Redesigning a minibinder against a bacterial DUF3088 domain-containing protein

Target sequence: MTKDKLFLLKPDFMDGTEGPFYCPESAPIEGLLSYYPKLREELEVSYLDFPRPRQAISAEIGAENQGMPVLVLKTGGNLPEGVLAGEALGKKFISGDKEICRYLSEVYGIGRAHP

Starting design: GEEERELLRRAQEIISRLSEIAEIDPKMLKRLIKLANKYAKDVSLAEAEMMINQAESIVKKLESGRSVSSEDIDYAFTILAFARKLEEKLQ

The two are predicted to dock like this:
Amino acid sequence: MTKDKLFLLKPDFMDGTEGPFYCPESAPIEGLLSYYPKLREELEVSYLDFPRPRQAISAEIGAENQGMPVLVLKTGGNLPEGVLAGEALGKKFISGDKEICRYLSEVYGIGRAHP
Amino acid sequence: GEEERELLRRAQEIISRLSEIAEIDPKMLKRLIKLANKYAKDVSLAEAEMMINQAESIVKKLESGRSVSSEDIDYAFTILAFARKLEEKLQ
Repeated sequence: MTKDKLFLLKPDFMDGTEGPFYCPESAPIEGLLSYYPKLREELEVSYLDFPRPRQAISAEIGAENQGMPVLVLKTGGNLPEGVLAGEALGKKFISGDKEICRYLSEVYGIGRAHP
Repeated sequence: GEEERELLRRAQEIISRLSEIAEIDPKMLKRLIKLANKYAKDVSLAEAEMMINQAESIVKKLESGRSVSSEDIDYAFTILAFARKLEEKLQ
């Protein structure tokens, strides 16, 4: 894998009969893709449907790690000091909007979230 | 059957751990209340085991202070409805 792989939930998903929803933790990252369009060139961005099982993410980091959003790190990628990553199937991954946005700032050189 | 009872035991353990977290975290308590009355679909034993494995992973992350997405937390709480339905079936 030559690029970090970003998994986001498609907007306007249904949760059973309720909806449509957008994912409040995928949306900030989508905002960064809009602010910094070059990220789409540097990342492999995949949009998944809401229902589980989610085969695309399960194939990367195992069926027990299907939460979204998630960034699956490329082989040999840098892991900045203090970043907590999960590990499964020989791959490291970062979960949640805040940690992913922090990683993007530190590794891809975009702006940092204002405190 | 015996497989179903084991899955129920695992689910009940997860519920106990989630309840402890919810007692000290108002956001978790709010989510628990929101999801308490959702009904689980009928699922195969293999599907149920996958649901339980995911919920265990999520609980471990929460207990260790790792970042967990809101929708992943909601998914872990769906185990409540599954456990209630399975308990009724085994009686």

All structures and outcomes here are computed rather than measured, with each effect judged by comparing predicted interfaces.

1. Problem: The binder's loop residue Asp42 has no stable contact with the target. What does swapping Asp42 to His do? Solution: The swap is predicted to be very harmful, and the candidate has no reliable placement on the target. The contacts do not explain why.

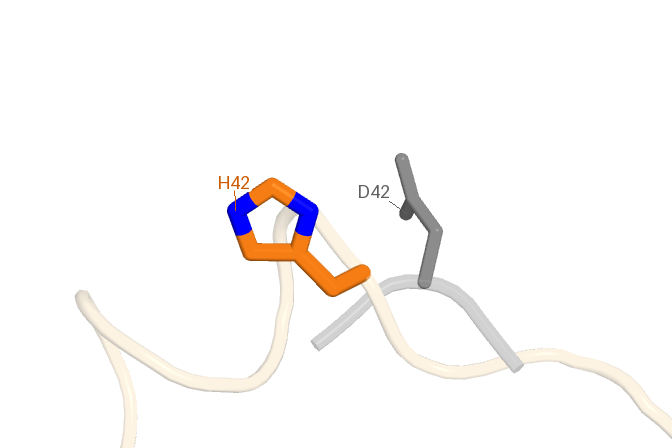
Binder Asp42 to His, overlaid on the earlier pose, with the old side chain gray and the new orange; target residues, blue in close-ups, are too distant to appear. Dashes in these pictures mark polar contacts in a single prediction; the description keeps to bonds found in a majority of the models.

2. Problem: Binder Gln54, in helix 3, hydrogen-bonds to target Arg52 and lies against Glu64 and Gln66. In the binder's next loop, Arg66 grazes target Ala85 and Gly86, and Ser69 hydrogen-bonds to the target's Met68 backbone. What if all three become Tyr? Solution: This is a far poorer predicted binder, with no dependable pose. The bulky rings may crowd the interface.

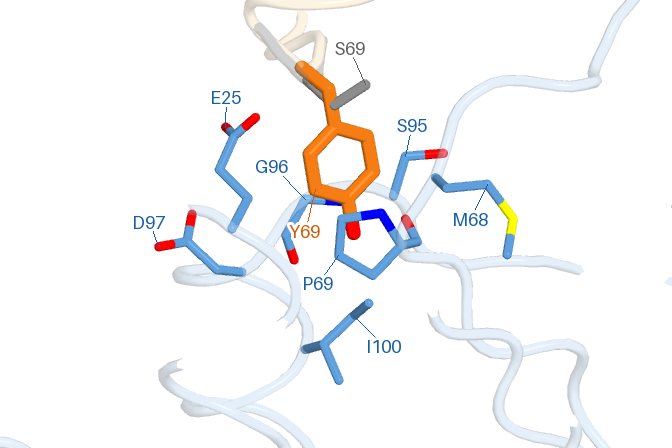
Binder Ser69 to Tyr, overlaid near target Met68, Pro69 and Ser95.

3. Problem: How does the binder fare with Met50 to Glu, Ser67 to Pro and Ser70 to Ala? Met50 has no lasting contact, Ser67 hydrogen-bonds to the target's Ser95 backbone, and Ser70's backbone bonds to target Glu25. Solution: The set is predicted to be very harmful, leaving the docking uncertain. Proline may distort the loop, though no swap is isolated.

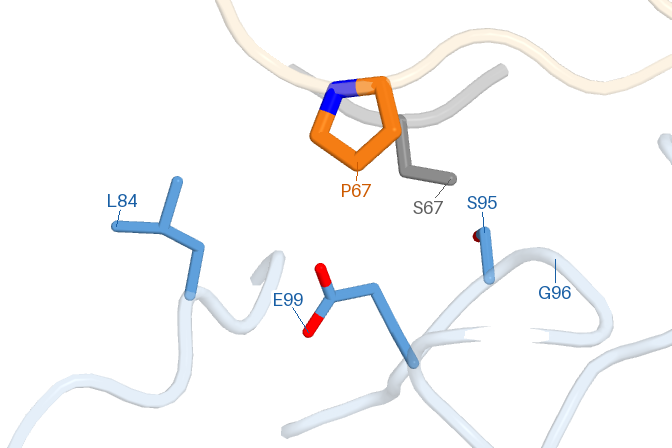
Binder Ser67 to Pro, overlaid near target Ser95, Gly96 and Glu99.

4. Problem: Binder Asp72, in helix 4, forms a salt bridge with target Arg52 and rests against Gly67. What follows from Asp72 to Glu? Solution: A much poorer predicted binder results, without a trustworthy pose. The charge is unchanged, so the extra methylene probably misplaces the carboxylate.

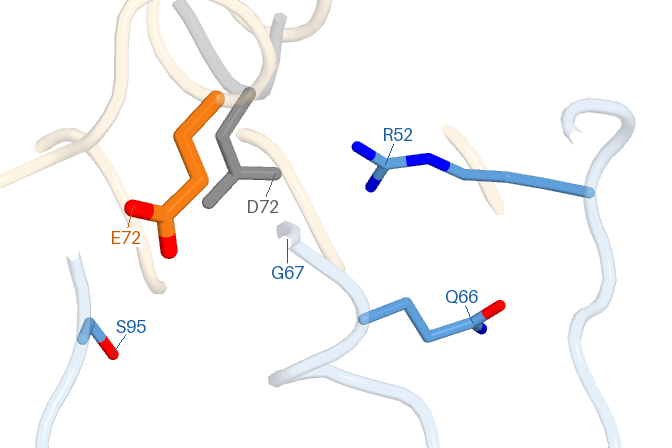
Binder Asp72 to Glu, overlaid near target Arg52 and Gly67.

5. Problem: Binder Lys61, in helix 3, hydrogen-bonds to target Asn65, while Arg66 makes only glancing contact. Binder Glu71, in helix 4, pairs with target Arg52 and Arg54, lies against Leu9 and Met68, and bonds to the Met68 backbone. What about Lys61 to Gly, Arg66 to Glu and Glu71 to Gln? Solution: Together they are predicted to be very harmful, and no convincing complex forms. Removing the charge that faces the target's arginines is one plausible cause.

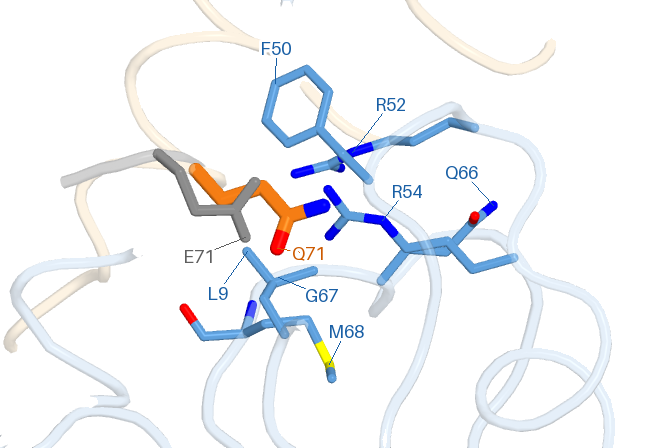
Binder Glu71 to Gln, overlaid near target Arg52, Arg54 and Met68.

6. Problem: Binder Lys38, in a loop, forms a salt bridge with target Asp15. What if Lys38 to Leu and Met50 to Phe, at a position without stable contact, accompany Glu71 to Gln at the target's arginine pair? Solution: The candidate is a far poorer predicted binder that cannot be placed reliably. Neither Leu nor Gln can form salt bridges, which may explain the loss.

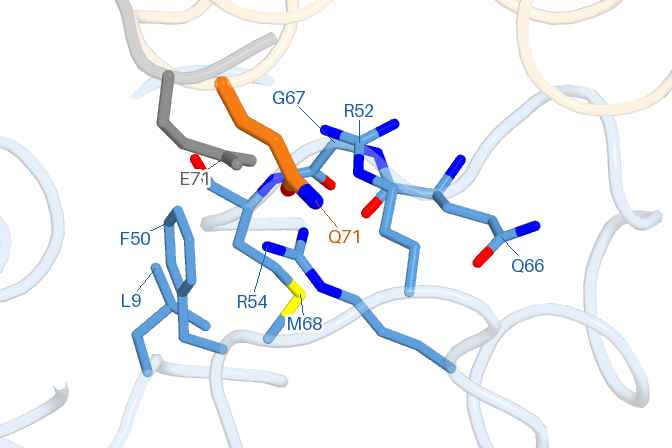
Binder Glu71 to Gln, overlaid beside target Leu9, Arg52 and Arg54.

7. Problem: Binder Ser69 and Glu71 both bond to the target's Met68 backbone, and Tyr75, in helix 4, leans on target Arg52. What comes of Ser69 to Thr, Glu71 to Asp and Tyr75 to Phe? Solution: Though chemically mild, the combination is predicted to be very harmful and yields no credible pose. The responsible swap cannot be identified.

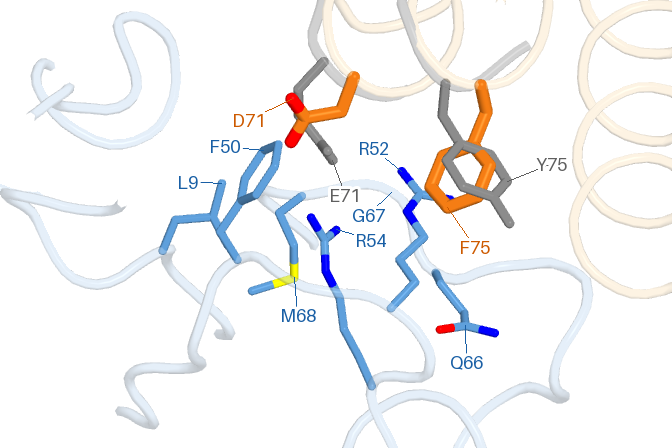
Binder Glu71 to Asp and Tyr75 to Phe, overlaid near target Arg52, Arg54 and Met68.

8. Problem: Binder Asn53, in helix 3, brushes target Glu64, Ser70's backbone bonds to target Glu25, and Asp72 pairs with target Arg52. How do Asn53 to Ser, Ser70 to Pro and Asp72 to Glu fare? Solution: They give a much poorer predicted binder with an unresolved pose. Glu72 alone was costly, and proline lacks the backbone NH that Glu25 probably needs.

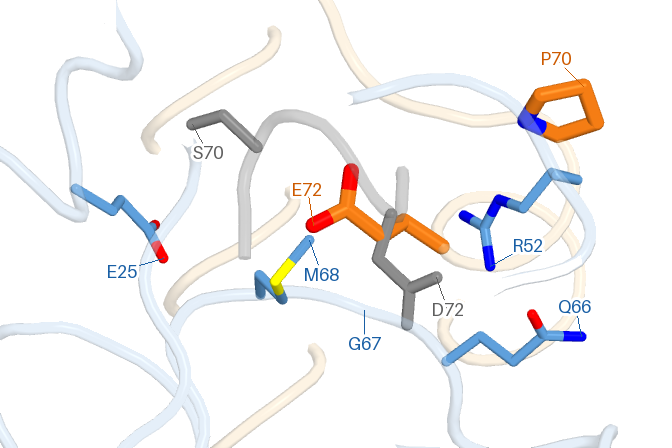
Binder Asp72 to Glu and Ser70 to Pro, near target Glu25, Arg52 and Gly67.

9. Problem: Binder Glu71 reaches target Leu9, Arg52, Arg54 and Met68. What does Glu71 to Asp do alone? Solution: It is predicted to be helpful, and this candidate becomes the working design. Asp71 gives up Leu9, keeps the salt bridges and Met68 contacts, and bonds to Arg52 through its own backbone. Binder Asp72 also gains a hydrogen bond to the target's Gly67 backbone. The shorter acid probably lets helix 4 sit more snugly, so candidate 7's trouble likely involved its other swaps.

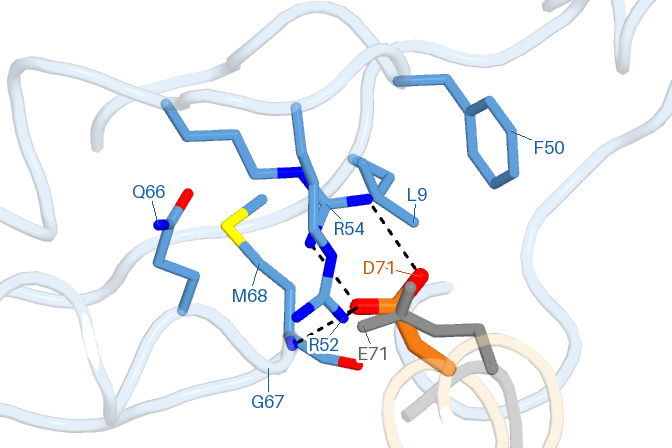
Binder Glu71 to Asp, among target Leu9, Arg52, Arg54 and Met68.

10. Problem: Binder Gln54 hydrogen-bonds to target Arg52. What is the effect of Gln54 to Glu? Solution: The result is a far poorer predicted binder. Glu54 gains a salt bridge with Arg52, a hydrogen bond to target Gln66, and packing against both and Glu64. However, binder Ser67 loses its bond to target Ser95, and Asp72 its packing against target Gly67. A new charge near the acidic Glu64 may shift the whole binder.

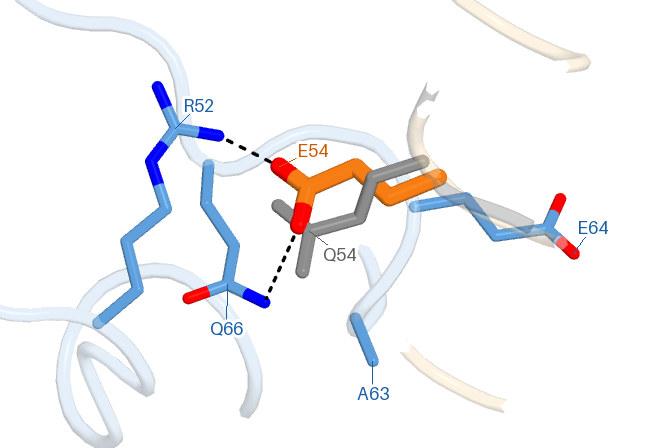
Binder Gln54 to Glu, near target Arg52, Glu64 and Gln66.

11. Problem: Binder Asn53 skims target Glu64, while Asp71 and Asp72 both pair with target Arg52. What happens with Asn53 to His, Asp71 to Ser and Asp72 to Gln? Solution: These swaps are predicted to be very harmful, and the docking becomes unreliable. The likely reason is that the target's arginines lose their acidic partners.

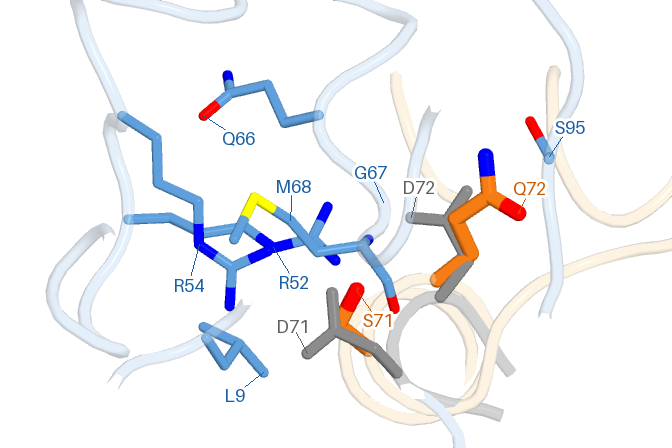
Binder Asp71 to Ser and Asp72 to Gln, overlaid near target Arg52 and Arg54.

12. Problem: Binder Ser67 and Ser69 hydrogen-bond to the backbones of target Ser95 and Met68 respectively, and Ser70 bonds to target Glu25. What about Ser67 to Arg, Ser69 to Thr and Ser70 to Arg? Solution: This is a better predicted binder, and all three swaps enter the working design. Arg67 forms salt bridges with target Glu25, Asp97 and Glu99, and Thr69 nestles against Met68 and Ser95. Arg70 lies on target Pro24 and keeps its backbone bond to Glu25, while binder Lys61 gains a bond to the target's Glu64 backbone. Positive charge plausibly suits this acidic patch, though the credit cannot be divided.

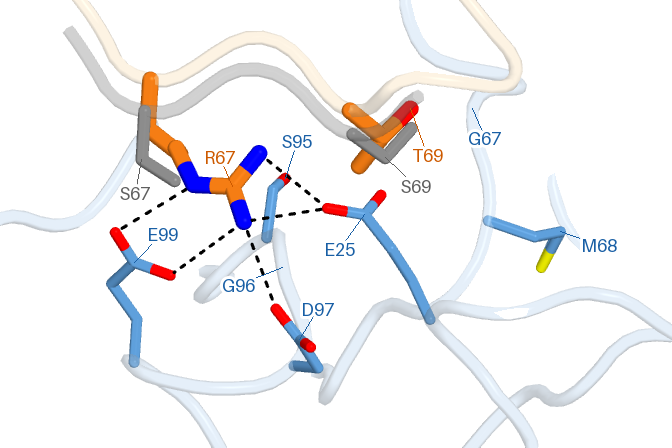
Binder Ser69 to Thr and Ser67 to Arg, near target Glu25, Met68, Asp97 and Glu99.

13. Problem: Binder Arg66 grazes target Gly86 and Phe93, while Asp71 and Asp72 engage target Arg52 and the backbone at Gly67 and Met68. How do Arg66 to Gln, Asp71 to Glu and Asp72 to Glu compare? Solution: A much poorer predicted binder emerges, with no settled pose. Each acid has already fared worse as Glu, suggesting that length matters here.

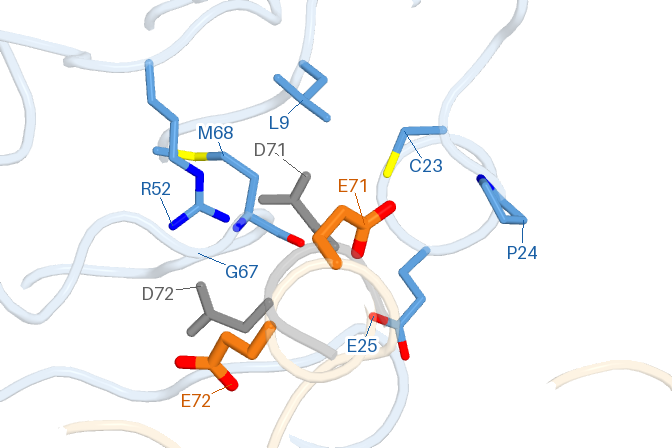
Binder Asp71 to Glu and Asp72 to Glu, overlaid near target Arg52, Gly67 and Met68.

14. Problem: Binder Lys38 pairs with target Asp15, Asp42 has no stable partner, and Gln54 bonds to target Arg52. What do Lys38 to Arg, Asp42 to His and Gln54 to Ile bring? Solution: The trio is predicted to be very harmful. Arg38 pairs with target Asp15 and Glu18, but His42 finds no partner and Ile54 only brushes target Arg52 and Gln66. The lost hydrogen bond may contribute, as may His42, which was costly alone.

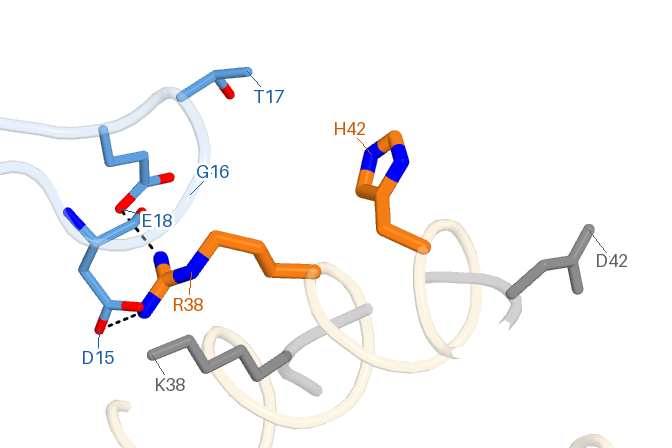
Binder Lys38 to Arg and Asp42 to His near target Asp15 and Glu18, with the old binder overlaid on the new pose.

15. Problem: Binder Leu35, in helix 2, has no lasting contact, Lys38 pairs with target Asp15, and Ser57, in helix 3, rests on target Glu64. What about Leu35 to Met, Lys38 to Arg and Ser57 to Ala? Solution: The set is predicted to be helpful and joins the working design. The three positions keep the same contacts, and binder Asp71 loses its backbone bond to target Arg52, so contacts do not explain the gain. Alanine may steady the helix.

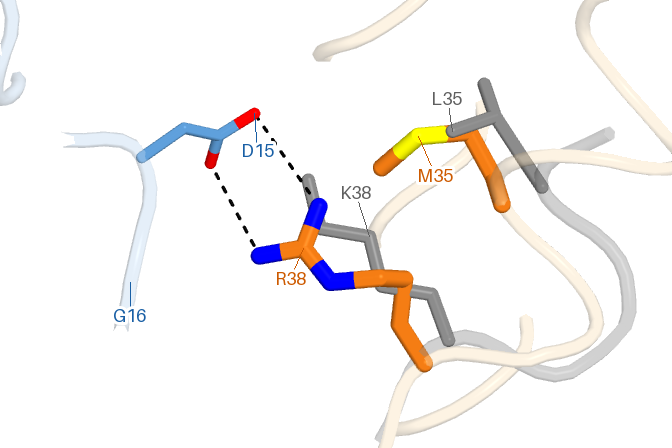
Binder Lys38 to Arg and Leu35 to Met, with target Asp15 and Gly16.

16. Problem: Binder Asp42 and Met51, the latter in helix 3, lack stable contacts, while Gln54 bonds to target Arg52. What follows from Asp42 to His, Met51 to His and Gln54 to Ile? Solution: The candidate is a far poorer predicted binder. His42 meets target Gly16, His51 and Ile54 graze Arg52, and binder Asp71 regains its backbone bond to that arginine. These contacts apparently cannot offset losing Gln54 and Asp42.

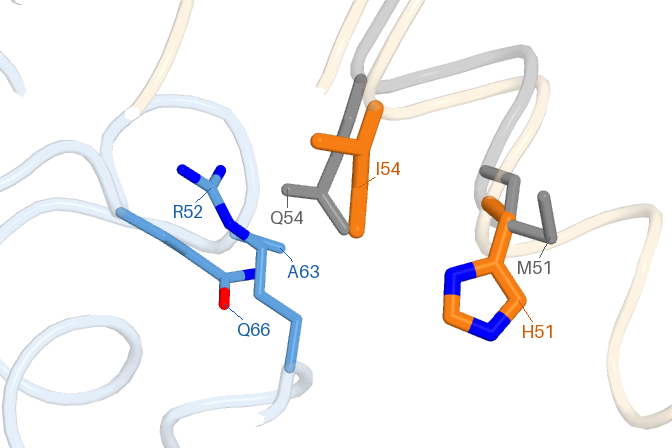
Binder Gln54 to Ile and Met51 to His, near target Arg52, Ala63 and Gln66.

17. Problem: Binder Gln54 hydrogen-bonds to target Arg52. What does Gln54 to Ile do by itself? Solution: It is predicted to be harmful, though less so than with the histidines. Ile54 only skims target Arg52, Ala63 and Gln66, and its side chain cannot hydrogen-bond. This spot seems to prefer a neutral polar group.

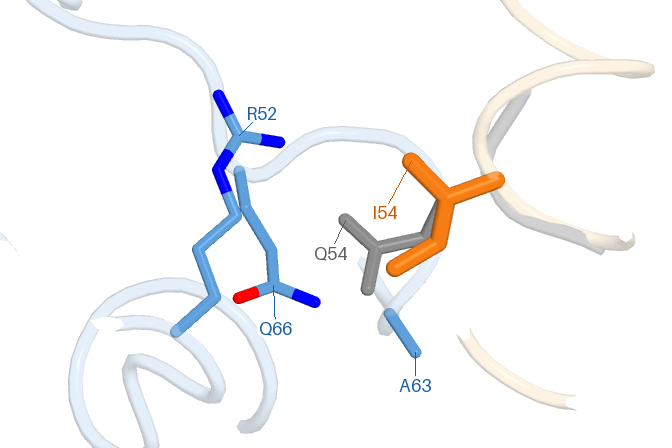
Binder Gln54 to Ile, beside target Arg52, Ala63 and Gln66.

18. Problem: Binder Ile33, in helix 2, and Met50 have no stable contacts, while Tyr75 leans on target Arg52. How do Ile33 to Glu, Met50 to Glu and Tyr75 to Phe fare? Solution: They make a much poorer predicted binder. Phe75 still lies on Arg52, Glu33 has no partner, Glu50 brushes target Ala63 and Gln66, and binder Lys34 gains a salt bridge with target Glu18. The contacts leave this unexplained, though charges replacing hydrophobic residues may unsettle the fold.

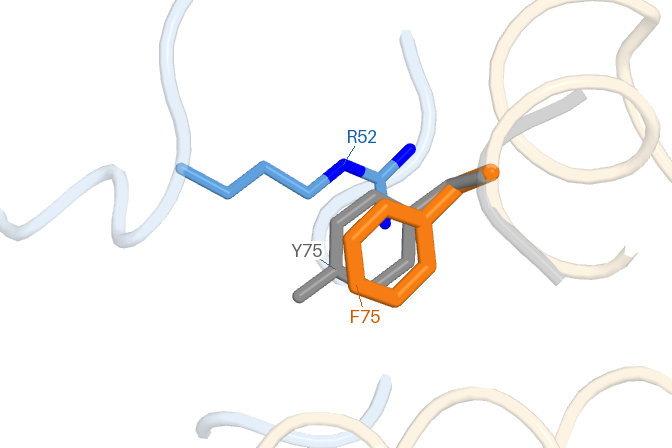
Binder Tyr75 to Phe, beside target Arg52.

The best design is candidate 15, a far better predicted binder than the start. It carries Met35, Arg38, Ala57, Arg67, Thr69, Arg70 and Asp71.

Final design: GEEERELLRRAQEIISRLSEIAEIDPKMLKRLIKMANRYAKDVSLAEAEMMINQAEAIVKKLESGRRVTRDDIDYAFTILAFARKLEEKLQ

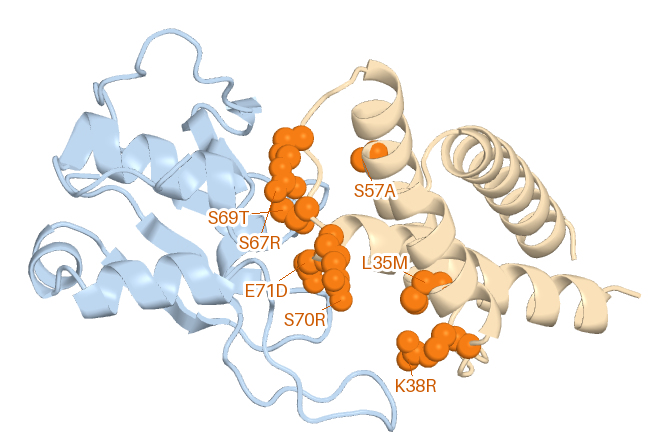
The final complex, with the target pale blue, the binder pale orange and side chains changed from the start as orange spheres.

The predictions favor short acids at binder positions 71 and 72, facing target Arg52, Arg54 and the backbone at Gly67 and Met68. Binder Gln54 and Tyr75 complete the surroundings of Arg52. They also favor binder Arg67 at the acidic patch of target Glu25, Asp97 and Glu99, together with a compact Thr69 against target Met68 and an Arg70 whose backbone bonds to Glu25. At the edges, binder Arg38 pairs with target Asp15, while Ala57 and Lys61 meet target Glu64 and Asn65.

The predictions argue against lengthening binder Asp71 or Asp72, making position 54 acidic or hydrophobic, and placing His at 42. Neutral residues at 71 or 72, prolines at 67 or 70, and Tyr at 69 also look unfavorable, though these appear only alongside other swaps.